User: The target is acidic phospholipase A2 from Ophiophagus hannah: NLLQFNYMIQCTIPGSRPFLDYMDYGCYCGTGVAGHPVDELDRCCQTHDLCYSKAEEQPKCSSLLNSPLMKKYSYTCSGGTLTCNDDNDECGAFICNCDRAARICFAGAPYNKENKELDIATRCQ
The starting minibinder is: QPPPGTPAGRRLRRPERLPELREAVASFLPELREDSKKNLSPGEVRVALKILAAWAKKQTKRILAA

The two are predicted to dock like this:
């Protein structure tokens, strides 16, 4: 779920505050859903958004309780290693792996502060 | 549209998804409240609530449009 994603990023990027750092960035990090990604981090977010859309298309995940923001999954983060645990159901495993891939992508991408709080109306066509 | 008493009619109605949406939000809010006590600043809680509200608005539009 949304809280687990936040902690997953914090585990990977110590000292980060992902709700503040990654949830209003570029065209795709947060609520944006249009235009060309403005940098590598924004492409990470676009890929994550698409991964969530695929999860919502799974027949076994059609309930809103199984939606990516709501579905509590099982994961461990220890020594810099993040594992989506084997006791996840199909929806939880899918969503956990979306989040796992995104935090790896975030950790490898440059953070361009000029793209934080980007004006979506003018810059995300 | 009153349900005709058939299972198919009830299961296919878009308005029944609104109680499901309310349930999803209601199950999530206690977790956020507990985390706000120990793990999140007030600013972080505000962002989390903003994301939840945006998601809920999007789901409402999908339910009503479908």
């Amino acid at each position: 779920n949304l809280l687990q994603f936040n902690y997953m990023i914090q585990c990977t990027i110590p000292g980060s505050r992902p709700f503040l750092d990654y949830m209003d960035y570029g065209c795709y990090c947060g609520t944006g859903v249009a235009g060309h990604p403005v940098d590598e981090l924004d492409r990470c977010c676009q890929t994550h958004d698409l991964c969530y859309s695929k999860a919502e298309e799974q027949p076994k995940c059609s309930s809103l309780l199984n939606s990516p923001l709501m579905k509590k999954y099982s994961y461990t983060c220890s020594g810099g290693t993040l594992t989506c645990n084997d006791d996840n159901d199909e929806c939880g495993a899918f969503i956990c792996n979306c989040d796992r891939a995104a935090r790896i992508c975030f950790a490898g991408a440059p953070y361009n502060k000029e793209n934080k709080e980007l004006d979506i109306a003018t810059r995300c066509q | 549209q009153p349900p005709p008493g058939t299972p198919a009619g009830r299961r296919l109605r878009r308005p029944e998804r609104l109680p499901e949406l309310r349930e999803a939000v209601a199950s999530f809010l206690p977790e956020l409240r507990e985390d706000s006590k120990k793990n999140l600043s007030p600013g972080e809680v505000r962002v989390a609530l903003k994301i939840l509200a945006a998601w809920a608005k999007k789901q409402t539009k999908r339910i009503l449009a479908a």
Where do they meet?

Model: Two binder helices and their connecting loop cover a hydrophobic surface formed by target L2, L3, F19, M23, L64, L65, L69 and M70. Target Y7, R17 and K72 offer polar contacts. All structures and changes in binding described here are computed, not measured.

User: The first candidate makes V47F and W55M in helix 2. V47 touches target F19 and M23, and W55 covers target S67, L69 and M70. What happens?

Model: Predicted binding is much weaker. No reliable pose emerges, so crowding by phenylalanine and loss of tryptophan's broad ring are only possible explanations.

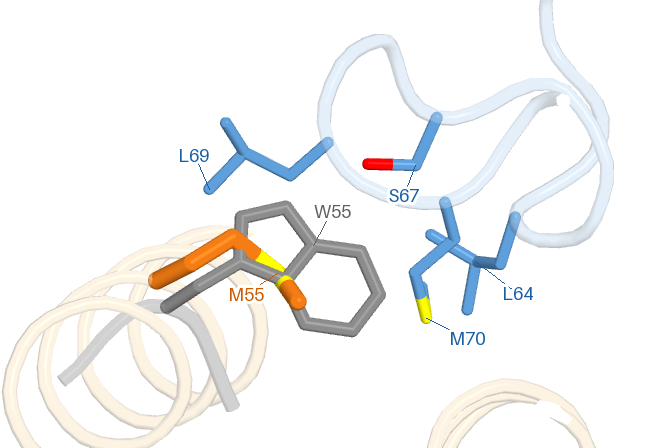
W55M beside target L64, S67, L69 and M70, with the old side chain gray, the new one orange and target residues blue. Dashes in these pictures mark polar contacts in a single prediction; the text goes by what most predictions agree on, which may be fewer bonds.

User: What about E20D and L21A in helix 1? Both original residues touch target L64, and E20 hydrogen-bonds to its backbone and to target S63.

Model: The pair is predicted to be damaging. Both replacements only graze target L64, probably for lack of reach, and binder A24 and F28 lose contacts too.

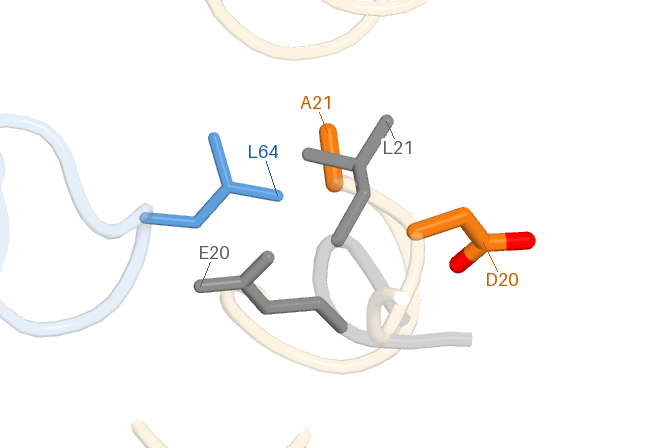
E20D and L21A near target L64, with the old binder laid onto the new pose.

User: In helix 1, E31 hydrogen-bonds to target N1, touches target L3 and forms a salt bridge with target K72. How does E31D fare?

Model: Predicted binding is stronger, making this the best design so far. D31 keeps only the salt bridge, while binder W55 gains a hydrogen bond to target S67. The shorter acid may let the binder settle better while preserving the charge pair.

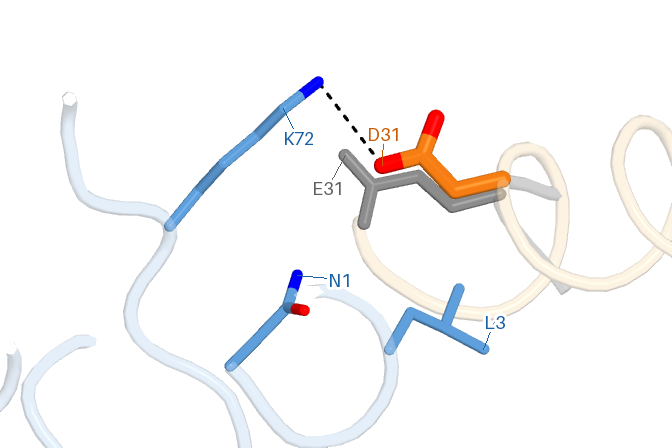
E31D with target N1, L3 and K72.

User: Keeping D31, what do E20D, F28W and I51V do? E20 contacts target L64, F28 in helix 1 meets target N1, L2, L3 and M70, and I51 in helix 2 meets target L2, F19 and M23.

Model: Together they are predicted to be very damaging. W28 keeps those neighbours and hydrogen-bonds to the backbone of target L69, but D20 loses its backbone bond and V51 reaches only target L2. Those losses may outweigh the gain.

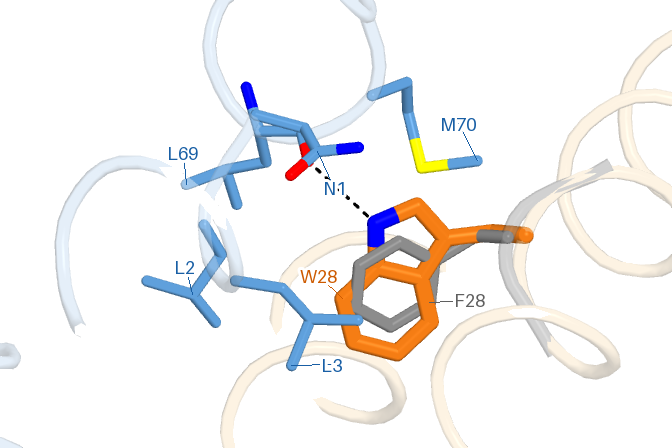
F28W among target N1, L2, L3, L69 and M70.

User: And R17L with L40Y? Binder R17 in helix 1 bonds to the backbone of target S62, while L40 in the loop rests on target F19.

Model: Predicted binding is far weaker. L17 cannot make that side-chain hydrogen bond. Y40 adds contacts with target L3 and N6, but binder N39 loses target Y7 and binder V47 loses target M23, suggesting that the ring displaces its neighbours.

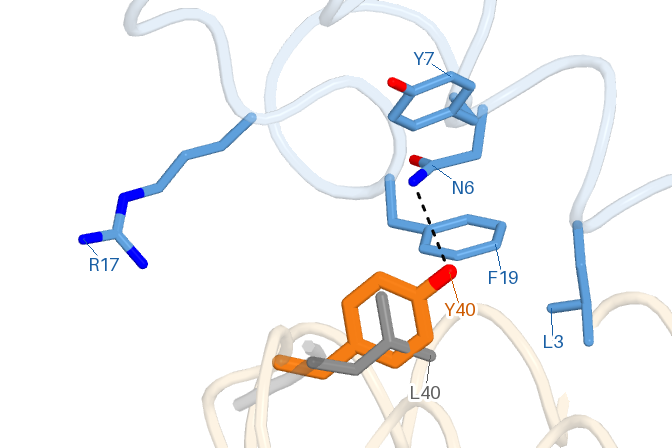
L40Y beside target L3, N6, Y7, R17 and F19.

User: L32 in helix 1 touches target L3, and A48 in helix 2 touches target F19. What comes of L32Y and A48E?

Model: These swaps are predicted to be severely damaging. The binder has no dependable placement; extra bulk and a charge against hydrophobic residues are plausible causes.

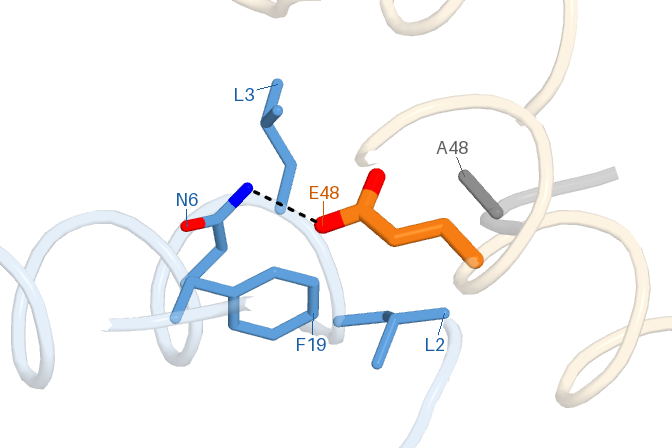
A48E with target L2, L3, N6 and F19.

User: How about E23M, A24V and D31L in helix 1? E23 touches target L65, A24 touches target L65 and M70, and D31 pairs with target K72.

Model: Predicted binding is weaker. V24 adds target L64, but binder M23 has no lasting contact and L31 merely brushes target L3. Losing the salt bridge, along with bonds to the backbone of target S62 and L64, probably contributes.

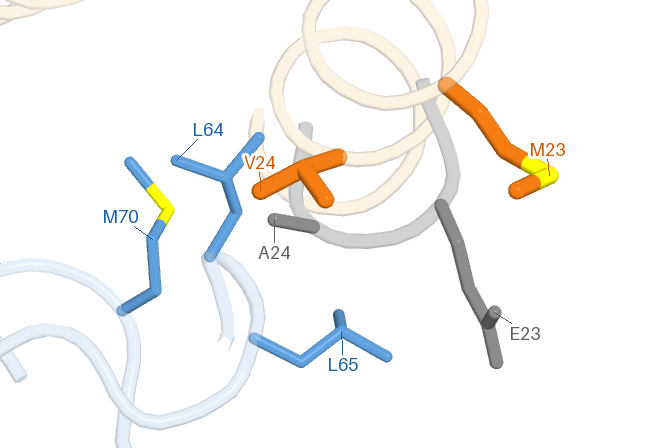
A24V and E23M near target L64, L65 and M70.

User: Neither K50 nor A56 in helix 2 touches the target consistently. Do K50R and A56I matter?

Model: The pair is predicted to be advantageous and joins D31 in the best design so far. R50 hydrogen-bonds to the backbone of target M23, while I56 makes no stable contact. Arginine's reach may help, though neither swap is tested alone.

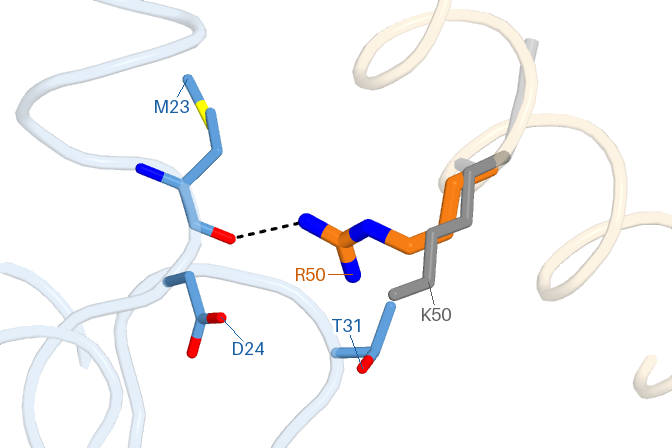
K50R beside target M23, D24 and T31.

User: What about F28M and I51S? F28 still lies against target N1, L2, L3 and M70, and I51 against target L2, F19 and M23.

Model: This candidate has weaker predicted binding. M28 retains only target L2 and M70, and S51 skims target L2 and M23. A flexible chain and a small polar group probably cover this hydrophobic surface less well.

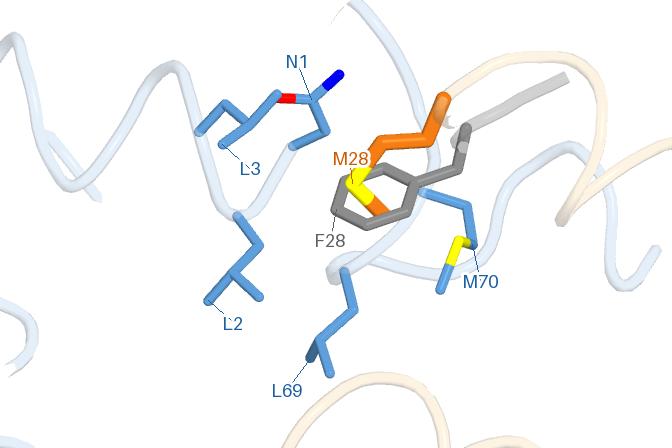
F28M among target N1, L2, L3, L69 and M70.

User: Binder R17 now grazes target S62 and L64, E20 touches target S63 and L64, and R62 in helix 2 grazes target E56. What follows from R17L, E20M and R62N?

Model: The combination is predicted to be damaging. M20 keeps target L64 and L17 brushes it, but binder L21 loses it, and N62 has no steady partner. This edge may suit long polar side chains better.

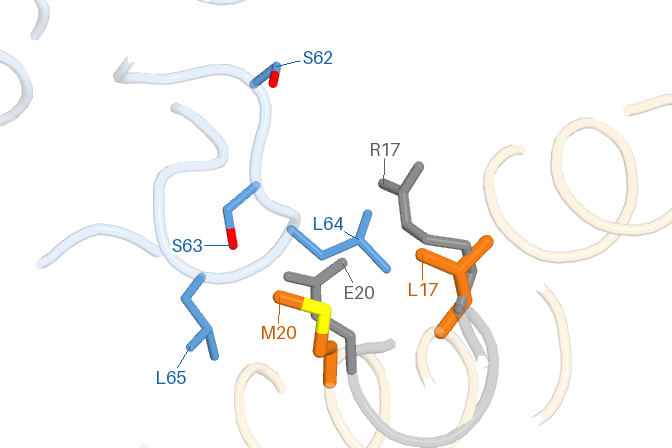
E20M and R17L near target S62, S63, L64 and L65.

User: And A24L with W55I? A24 meets target L65 and M70, while W55 covers target L69 and M70 and bonds to target S67.

Model: Predicted binding is much weaker. L24 keeps the same partners, but I55 loses target S67. Isoleucine lacks tryptophan's flat ring and hydrogen-bond donor, a likely cost, although crowding by L24 could contribute.

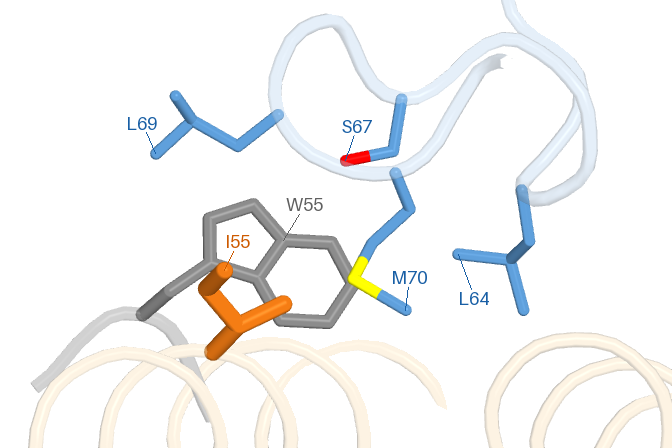
W55I with target L64, S67, L69 and M70.

User: D31 pairs with target K72, L40 touches target Y7 and F19, and R50 bonds to target M23. How do D31L, L40V and R50A fare?

Model: They are predicted to be highly damaging. The salt bridge and backbone bond disappear, and V40 scarcely reaches its target neighbours. Loosening three separate places probably adds up.

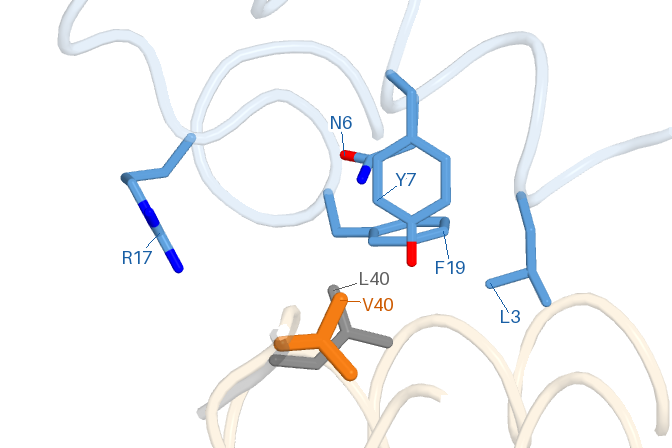
L40V beside target L3, N6, Y7, R17 and F19.

User: What if F28W comes with R62K? F28 contacts target N1, L2, L3 and M70, whereas R62 only brushes target E56.

Model: Predicted binding is weaker. W28 again bonds to the backbone of target L69, but binder A24 loses target M70, and K62 has no lasting contact. The larger ring may nudge helix 1 out of place.

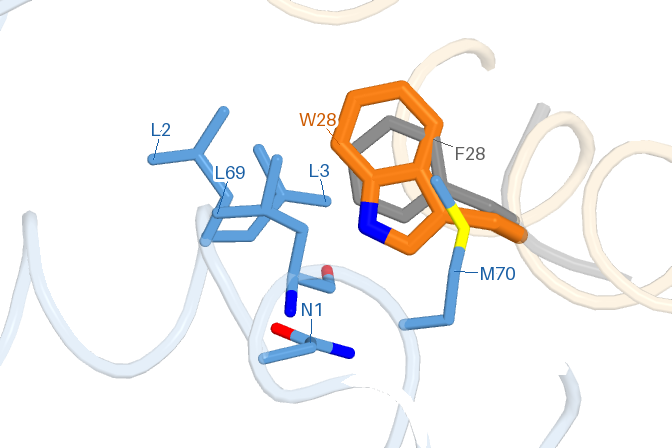
F28W with target N1, L2, L3, L69 and M70.

User: What about E20D, L32N and A48F? E20 touches target S63 and L64, L32 rests on target L3, and A48 faces target F19.

Model: This candidate has far weaker predicted binding. Its pose is too uncertain to reveal new contacts. The phenylalanine may not fit where alanine does, and the other swaps may give up reach and hydrophobic cover.

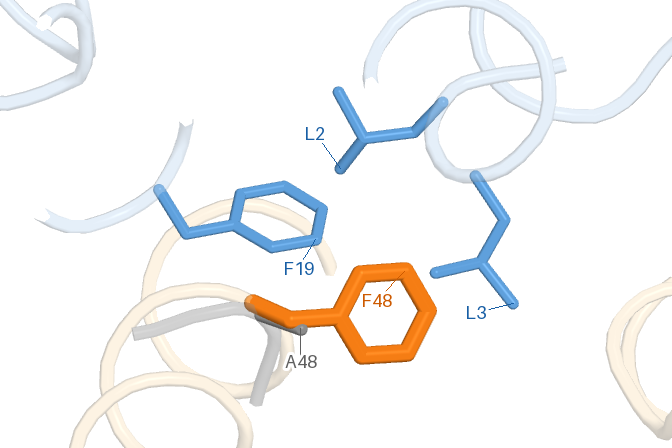
A48F beside target L2, L3 and F19.

User: E16 in helix 1 has no steady target partner. What does E16R do?

Model: It is predicted to be tolerated, with binding about unchanged. R16 also makes no stable contact, which probably explains why the charge reversal matters little. The best design so far keeps E16.

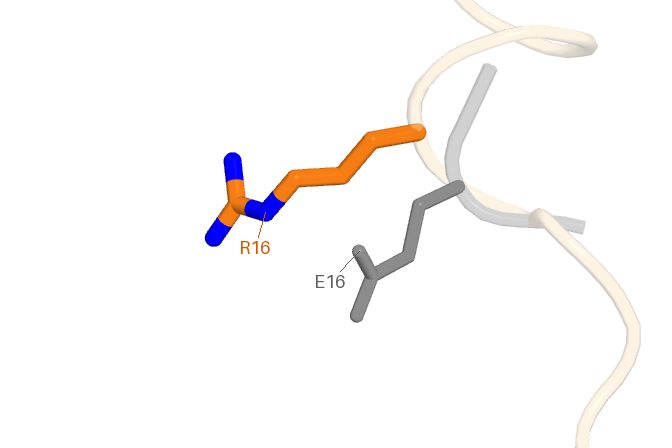
E16R, with no target residue close enough to be drawn.

User: And P15R, P19A and S27N in helix 1? None of the original residues touches the target consistently.

Model: Together they are predicted to be advantageous, and all three are kept. N27 just brushes target L65, while R15 and A19 have no lasting contact, so the contacts do not explain the gain. Removing prolines may steady the helix, but no swap is tested alone.

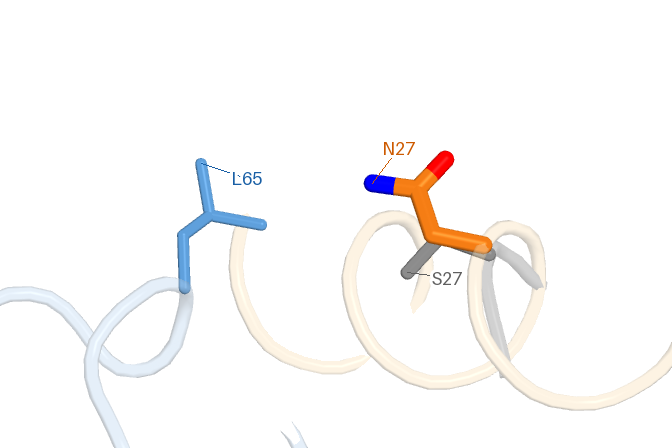
S27N near target L65.

User: Which design is best overall?

Model: It carries P15R, P19A, S27N, E31D, K50R and A56I, and has a confidently modelled interface and far stronger predicted binding than the start. Its sequence is: QPPPGTPAGRRLRRRERLAELREAVANFLPDLREDSKKNLSPGEVRVALRILAAWIKKQTKRILAA

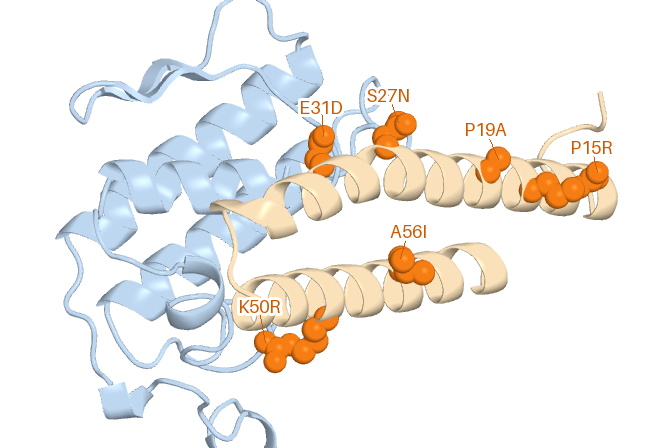
The whole final complex, with the target pale blue, the binder pale orange and side chains that differ from the start as orange spheres.

User: What does this target want from a binder?

Model: The predictions favor closely fitted hydrophobic side chains at the centre: binder F28 against target L2, L3 and M70, binder I51 against target L2, F19 and M23, and binder W55 over target L69 and M70, with a hydrogen bond to target S67. Binder L21, L32, L40 and V47 extend that cover, while A24 and A48 stay small.

Around the edge, they favor polar side chains of matching reach. The short acid of binder D31 pairs with target K72, and the longer binder R17, E20 and R50 can reach the target's backbone. Binder D35 and E44 meet target Y7 and R17 respectively, though neither is varied.

The predictions argue against adding bulk at binder positions 24, 28, 47 or 48, shrinking 20, 51 or 55, putting polar groups against the hydrophobic centre, and trading edge charges for hydrophobic side chains. Most swaps come in groups, so these single-position preferences are inferences; E31D is the only predicted gain seen in isolation.